Researcher: How does a binder hold a site that mixes oily side chains, charged groups and exposed backbone, when burying a polar group means paying for the water it loses? The target is a MIP18 family-like domain-containing protein from Sphingobacteriaceae, and the design is an 86-residue minibinder.

Target: MKIDLTKPEASDQLKAVQVLMLVMDPELGINIVDMGLIYDINLTDPSRIVVTMTLSSSYCPMGDSIVHGVEKTLQQQFPQRAIIIELVWDPIWTPDRISEEGKSLLERE

Starting binder: PSKAERRRMQEKIGIKILAPALERKEGGSNEKLAARVFNEAEAQQPGIFRYIYDLVEQVRTPEQAKRLGDMIYDVVKPTYDAVMAQ

A model of the two together, with the target as the first chain:
């Protein structure tokens, strides 16, 4: 995901990704942003936020909890926007999507 | 430059961009205070500035620098308040 400084929604998009760093993946013990699960956060329409995201596998037993955590966290930060989660399986998630920060956190443990 | 050197340069520029925003929003600042607030926010939420570093590289005009400064200020405002309450 990349934020474009020239767009009017850039500030809200930054704030959205910042609060999503509080949502943890229970399997790897790192936040879902550093894990690479968030593909896009669209705030172009001021009435809603559309999150395009995935999970580490289609059989992830904690998937509903992660998606609910995303929705709740964003709803708290943006109480006047509707939160829409688009769960996708293409492109697939692989460990290569883990950020440098995420890799560092995993190696510390 | 190495990834570590690039990150250090991005951090330094981010702090220089934040300092004028703190002055505009709070009435007084220097680069040392901006650095303290920036570093404390990173310590409290590691990786919080990952996207800030990419935005720093997009700055081409003084207006964009001012906007990014206001954006960084919004991210660090709770940390600034905590630092100033000490």
């Amino acid at each position: 995901m990349k934020i474009d400084l020239t767009k009017p929604e850039a500030s809200d998009q930054l704030k959205a990704v910042q609060v999503l760093m509080l949502v943890m993946d229970p399997e790897l013990g790192i936040n879902i942003v550093d894990m690479g699960l968030i593909y896009d956060i669209n705030l172009t329409d001021p009435s809603r936020i559309v999150v395009t995201m995935t999970l580490s596998s289609s059989y992830c037993p904690m998937g509903d909890s992660i998606v609910h955590g995303v929705e709740k966290t964003l709803q708290q930060q943006f109480p006047q926007r509707a939160i829409i989660i688009e769960l996708v399986w293409d492109p697939i998630w692989t460990p290569d999507r883990i950020s440098e920060e995420g890799k560092s956190l995993l190696e510390r443990e | 430059p190495s990834k570590a050197e690039r990150r250090r340069m991005q951090e330094k520029i981010g702090i220089k961009i934040l300092a004028p925003a703190l002055e505009r929003k709070e009435g007084g600042s220097n680069e040392k205070l901006a650095a303290r607030v920036f570093n404390e926010a990173e310590a409290q939420q590691p990786g919080i500035f990952r996207y800030i570093y990419d935005l720093v590289e997009q700055v081409r005009t003084p207006e964009q620098a001012k906007r990014l400064g206001d954006m960084i200020y919004d991210v660090v405002k709770p940390t600034y308040d905590a630092v100033m309450a000490q």

Modeller: Every structure and binding effect here is computed, not measured. Each trial alters the parent sequence, the best design so far. Substitutions are the binder's, and the residues they touch are the target's.

Researcher: The first trial is Y51F, L55I and R67F. In the binder, Tyr51 packs against Met1, Ile3, Val17, Met21 and Val33, Leu55 meets Ile3 and Leu5, and Arg67 hydrogen-bonds to the backbone of Leu5, Lys7 and Pro8. Is this likely to harm binding?

Modeller: Yes, the predicted harm is large. No reliable pose emerges, so explanations are tentative, but phenylalanine cannot supply arginine's hydrogen bonds.

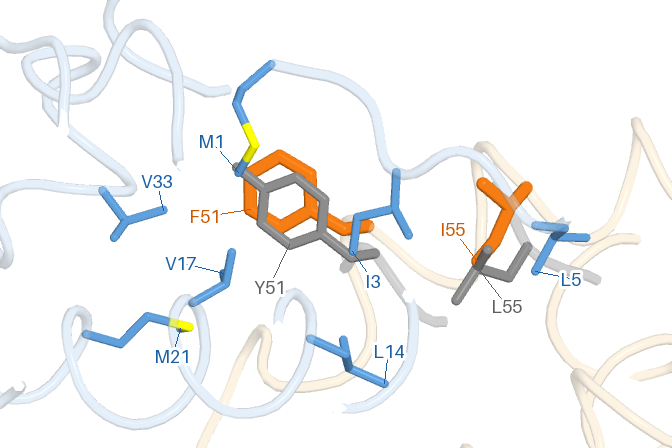
Y51F and L55I near target Ile3, Leu5 and Val17, with old side chains gray, new ones orange and target residues blue. In every panel, a dashed line is a polar contact in that particular model; the text follows the consensus of the predictions, so the two can differ.

Researcher: Do Q45M, Y51F and Q58P reduce affinity? The binder's Gln45 grazes Gln18, Met21 and Leu22, Tyr51 covers that oily patch, and Gln58 hydrogen-bonds to the backbone of Ile3 and Leu5.

Modeller: Yes, predicted affinity falls sharply. Phe51 keeps only Met21, while Met45 and Pro58 make no lasting contact. Proline lacks glutamine's side-chain amide and may also distort the third helix.

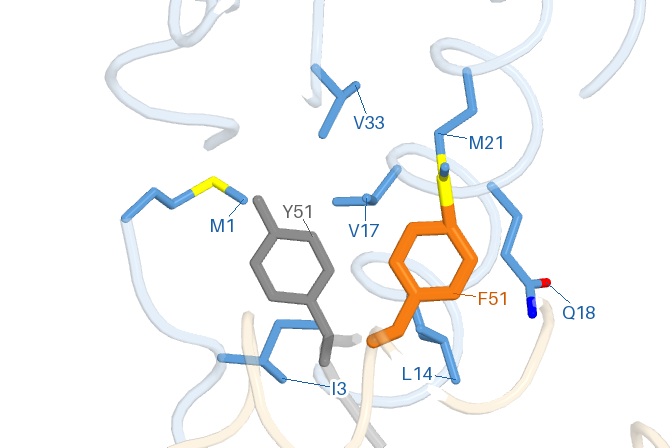
Y51F near target Ile3, Val17 and Met21.

Researcher: Would I regret ordering G47F, Q58W and V75Y? The binder's Gly47 brushes Met21 and Glu101, Gln58 holds the target backbone, and Val75 packs against Leu14 and Gln18.

Modeller: Probably; modelled binding is much worse. Phe47 only skims Met21, and Tyr75 adds a hydrogen bond to Gln18. Trp58 rests on Lys2 without the backbone bonds, which may outweigh that gain.

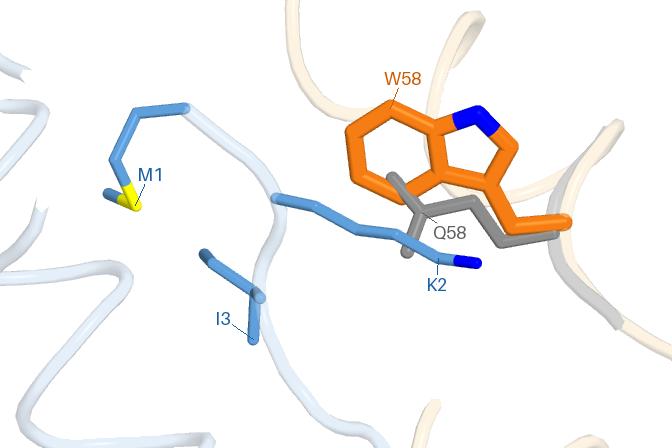
Q58W near target Met1, Lys2 and Ile3, with the old binder laid onto the new pose.

Researcher: Which way does binding move with Q45F, I48L and Q64W? The binder's Gln45 and Ile48 only graze Gln18 and Met21, and Gln64 packs against Leu5.

Modeller: Upward: predicted binding improves, and this becomes the parent sequence. Leu48 packs against Leu14, Val17, Gln18 and Met21, Trp64 covers Leu5 and Thr6, and Phe45 just brushes Gln18. Fuller burial of the target's helix may help, though no substitution is isolated.

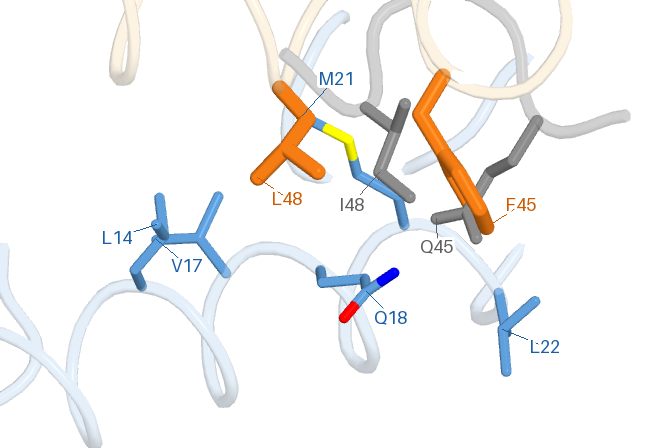
I48L and Q45F near target Leu14, Val17, Gln18 and Met21.

Researcher: Would R7L, L55M and V75I strengthen the grip? The binder's Arg7 forms a salt bridge with Glu101, Leu55 touches Ile3, Leu5 and Leu14, and Val75 meets Leu14 and Gln18.

Modeller: No, the predicted grip weakens. Ile75 adds Lys15, but Leu7 cannot pair with a charge and Met55 loses Leu5. Either loss could matter.

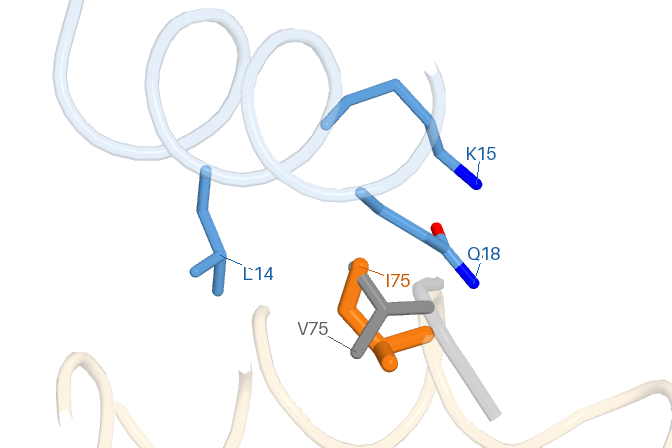
V75I near target Leu14, Lys15 and Gln18.

Researcher: Do R67V, L68F and M71F strengthen or weaken the complex? In the binder's fourth helix, Arg67 bonds to the Lys7 backbone, Leu68 grazes Leu5, and Met71 lies across Leu5, Ala10, Ser11 and Leu14.

Modeller: They weaken it greatly in the prediction. The pose shifts, with Phe68 on Leu5, Phe71 on Leu14 and Lys15, and Val67 making no hydrogen bond. A rigid ring may fit less well than flexible methionine.

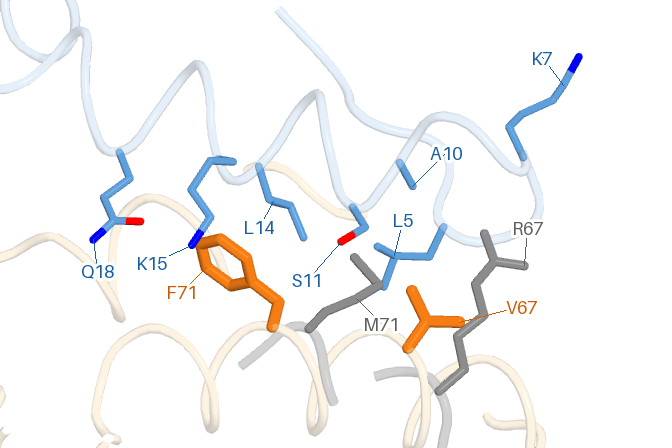
M71F and R67V near target Leu5, Lys7 and Leu14.

Researcher: Are I52M, Q58V and W64L likely to be harmful? The binder's Ile52 touches Leu14, Gln58 bonds to the Ile3 and Leu5 backbone, and Trp64 covers Leu5 and Thr6.

Modeller: Yes, binding is expected to suffer badly. Met52 and Leu64 keep their partners, but Val58 loses contact, making the missing amide the leading suspect.

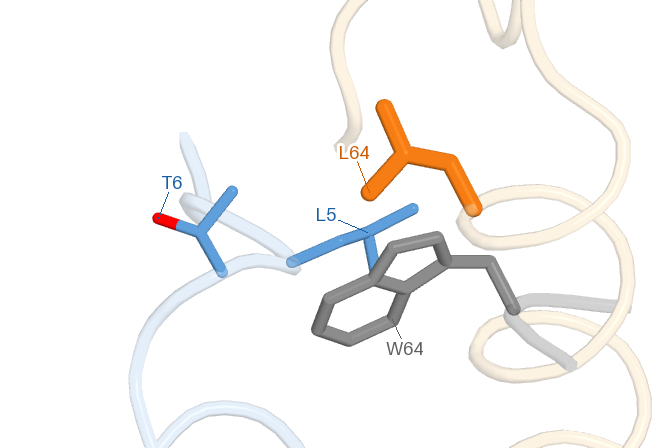
W64L near target Leu5 and Thr6.

Researcher: Do L48F, R67D and V75K reduce affinity? The binder's Leu48 and Val75 both pack on Leu14 and Gln18, and Arg67 bonds to the Lys7 backbone.

Modeller: Yes, predicted affinity drops steeply. There is no trustworthy pose to inspect. Aspartate cannot donate hydrogen bonds to backbone carbonyls, and lysine may bring an unwelcome charge beside Leu14.

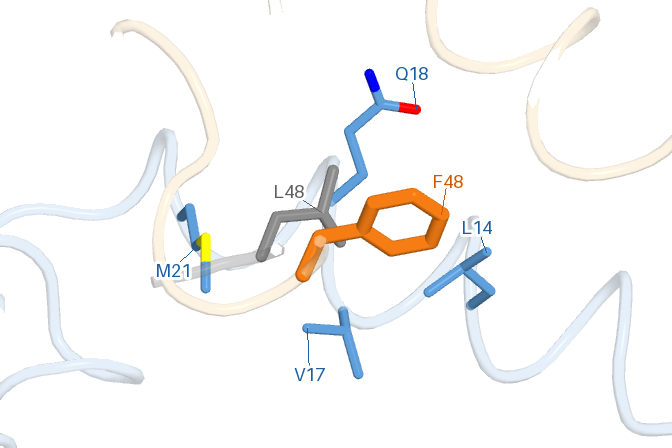
L48F near target Leu14, Val17, Gln18 and Met21, with the variant laid onto the earlier design's pose.

Researcher: Would I regret L48H, Y51W and R67L? The binder's Leu48 sits against the helix bearing Met21, Tyr51 touches Met1, Ile3 and Val17, and Arg67 holds the Lys7 backbone.

Modeller: Probably; computed binding is far poorer. The pose is again uncertain. Polar histidine and bulky tryptophan may fit the oily patch badly, and leucine offers no side-chain hydrogen bond.

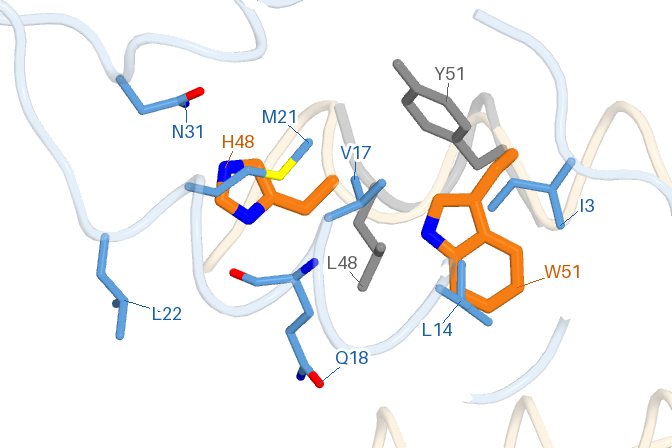
Y51W and L48H near target Ile3, Val17 and Met21, with the variant laid onto the earlier design's pose.

Researcher: Which direction for E42K, F45Q and W64D? The binder's Glu42 has no stable contact, Phe45 grazes Gln18, and Trp64 covers Leu5 and Thr6.

Modeller: Upward: modelled binding improves, and all three pass into the parent sequence. The restored Gln45 now hydrogen-bonds to Gln18's side chain and backbone, plausibly suiting that polar spot. Asp64 still touches Leu5, so a large ring seems dispensable there. Lys42 makes no lasting contact, leaving its role unexplained.

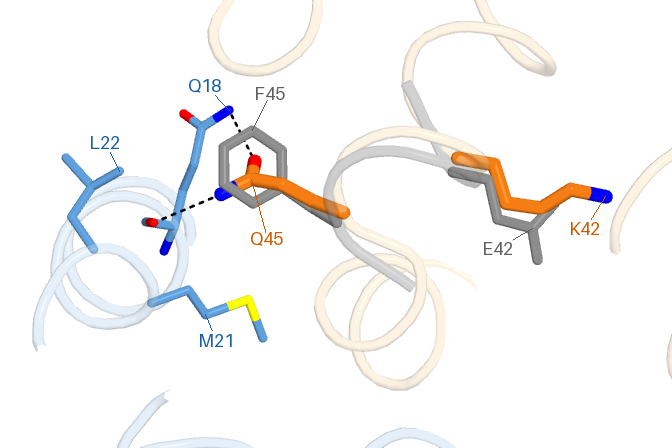
F45Q and E42K, with target Gln18, Met21 and Leu22.

Researcher: Would G47S, L48I and Y51T tighten the grip? The binder's Gly47 skims Met21, Asp34 and Glu101, Leu48 packs on Leu14, Gln18 and Met21, and Tyr51 on Ile3, Val17 and Val33.

Modeller: No, the grip is predicted to loosen. Ser47 hydrogen-bonds to Asp34 and Ile48 adds Val17, but Thr51 packs only on Leu14. Threonine is probably too short to replace the ring.

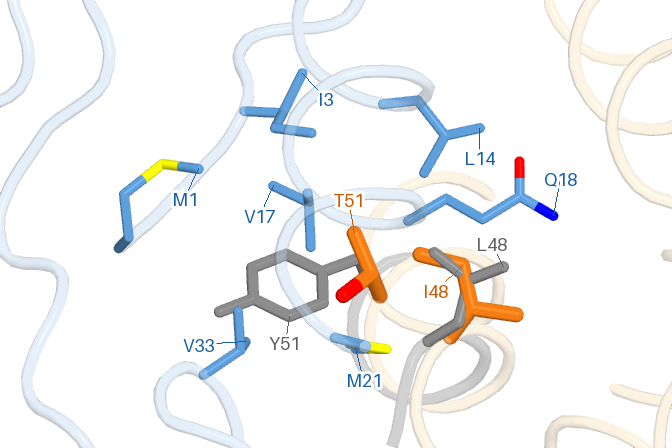
L48I and Y51T near target Ile3, Leu14, Val17 and Val33.

Researcher: Do L48P, D54Q and L68A strengthen or weaken the complex? The binder's Leu48 meets Leu14, Gln18 and Met21, Asp54 touches Lys2, and Leu68 grazes Leu5.

Modeller: They weaken the modelled complex considerably. Gln54 gains a bond to the Ile3 backbone and Ala68 packs on Leu5, but Pro48 loses Leu14 and the binder's Gln45 loses its bonds to Gln18. Proline may disturb the start of the third helix.

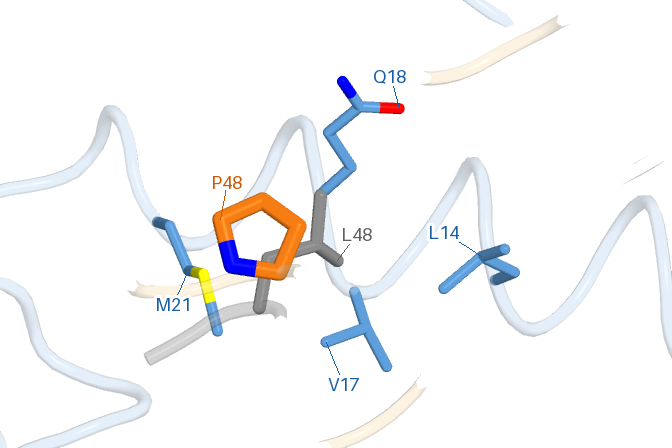
L48P near target Leu14, Gln18 and Met21.

Researcher: Are P46E, L48I and Y51E likely to hurt? The binder's Pro46 brushes Glu101, Leu48 meets Leu14, Gln18 and Met21, and Tyr51 covers Ile3, Val17 and Val33.

Modeller: Yes, severely, by prediction. Ile48 again adds Val17, Glu46 makes no stable contact, and Glu51 keeps only Val17. A carboxylate in that oily patch probably loses water without compensation.

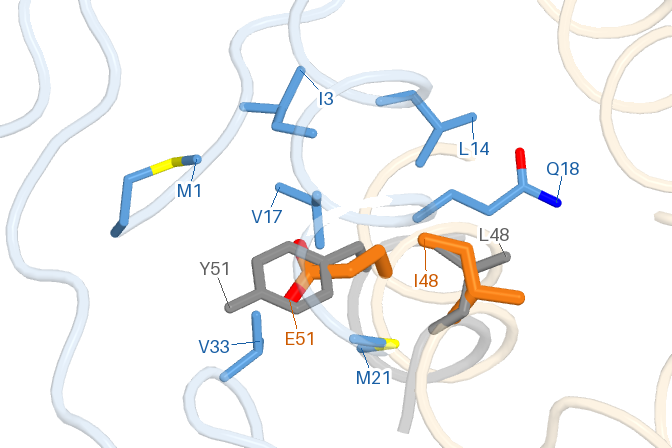
L48I and Y51E near target Ile3, Val17 and Val33.

Researcher: Do G47L, L55V and D74Q lower affinity? The binder's Gly47 skims Met21, Asp34 and Glu101, Leu55 spans Ile3, Leu5 and Leu14, and Asp74 has a backbone hydrogen bond with Lys15.

Modeller: Yes, computed affinity falls. Leu47 packs on Met21, Val33, Asp34, Ser99 and Glu101, and Gln74 bonds to Ser11, while Val55 loses Leu14. The binder's Tyr51 and Met71 also lose Val33 and Leu5 respectively, so the additions may cost central packing.

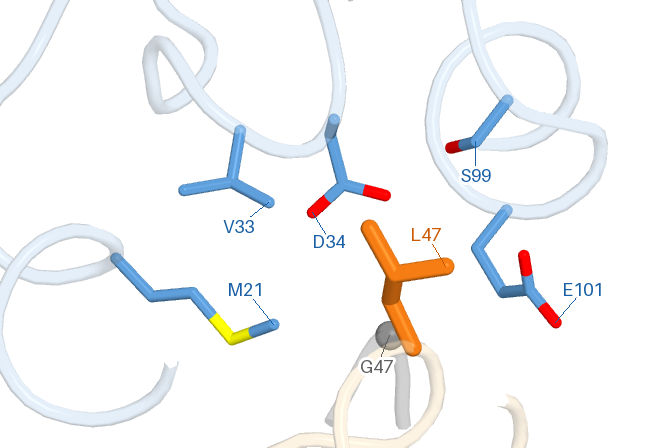
G47L near target Met21, Val33, Asp34, Ser99 and Glu101.

Researcher: Would I regret V59A, R67I and M71Q? The binder's Val59 grazes Leu5, Arg67 bonds to the backbone of Leu5, Lys7 and Pro8, and Met71 spans Leu5, Ala10, Ser11 and Leu14.

Modeller: Probably; expected binding is much weaker. Ala59 and Ile67 only brush Leu5, and Gln71 keeps just Ala10 and Ser11. Losing both the backbone bonds and the cover over the target's leucines could explain it.

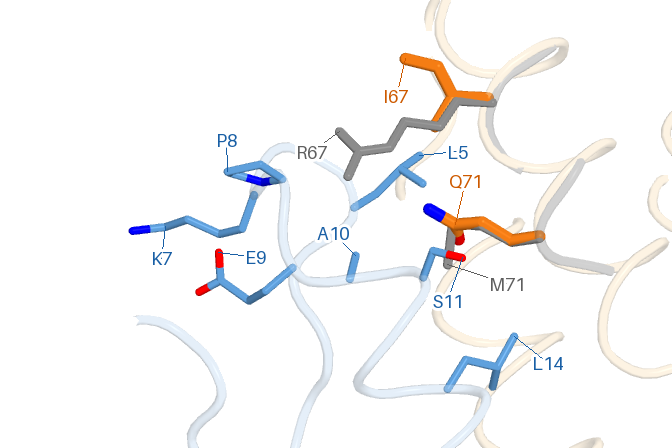
M71Q and R67I near target Leu5, Lys7, Pro8 and Leu14.

Researcher: Which way with P46H, Q58Y and D64A? The binder's Pro46 brushes Glu101, Gln58 holds the Ile3 and Leu5 backbone, and Asp64 touches Leu5.

Modeller: Downward: predicted binding deteriorates greatly. His46 packs on Glu101, but Ala64 merely grazes Leu5 and Tyr58 merely grazes Lys2. Tyrosine's hydroxyl apparently cannot stand in for the amide.

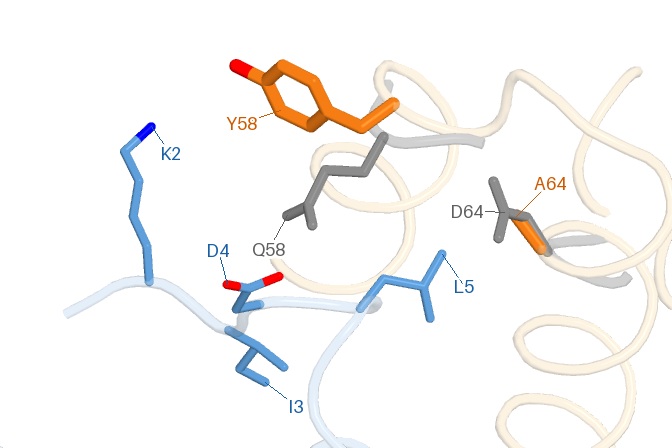
Q58Y and D64A near target Lys2, Ile3 and Leu5.

Researcher: Would D54E, Q58Y and M71T strengthen the grip? The binder's Asp54 touches Lys2, Gln58 bonds to the Ile3 and Leu5 backbone, and Met71 reaches from Leu5 to Leu14.

Modeller: No, the modelled grip is far weaker. Glu54 and Tyr58 make no lasting contact, and Thr71 keeps only Ser11 and Leu14, probably lacking the reach for Leu5.

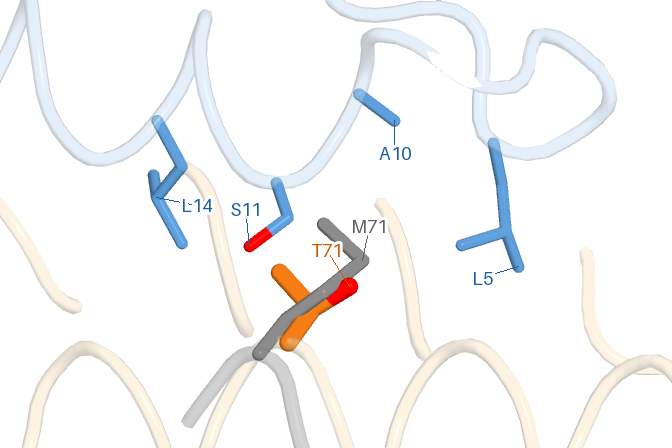
M71T near target Leu5, Ala10, Ser11 and Leu14.

Researcher: Which design comes out best overall?

Modeller: The one from the tenth trial, which differs from the start by E42K, I48L and Q64D. It is predicted to bind far better, with a confidently modelled interface.

Final binder: PSKAERRRMQEKIGIKILAPALERKEGGSNEKLAARVFNEAKAQQPGLFRYIYDLVEQVRTPEDAKRLGDMIYDVVKPTYDAVMAQ

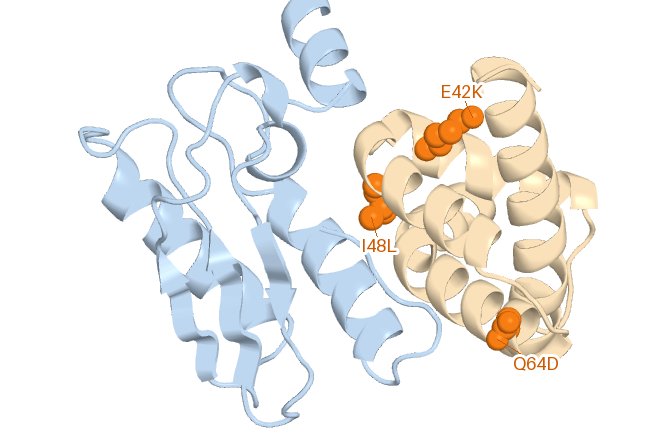
The final complex, with the target pale blue, the binder pale orange and side chains that differ from the start as orange spheres.

Researcher: What does this target want from a binder?

Modeller: The predictions favor a hydrophobic centre with precisely placed polar groups around it. The binder's Leu48, Tyr51, Ile52, Leu55, Met71 and Val75 together cover the target's Ile3, Leu5, Leu14, Val17, Met21 and Val33. That suggests a long aromatic at 51, flexible methionine at 71 and aliphatic side chains at the rest.

The binder's Gln58 and Arg67 hydrogen-bond to the backbone of the target's N-terminal loop, and every trial replacing either is predicted to be far worse. At the rim, its Gln45 bonds to Gln18, while its Lys3 and Arg50 pair with the acidic Glu100, Asp34 and Glu101.

Since substitutions come in groups, individual roles remain inferences. Still, the predictions favor avoiding charges or shortened side chains in the centre, prolines at 48 or 58, and extra bulk that comes at the cost of backbone hydrogen bonds.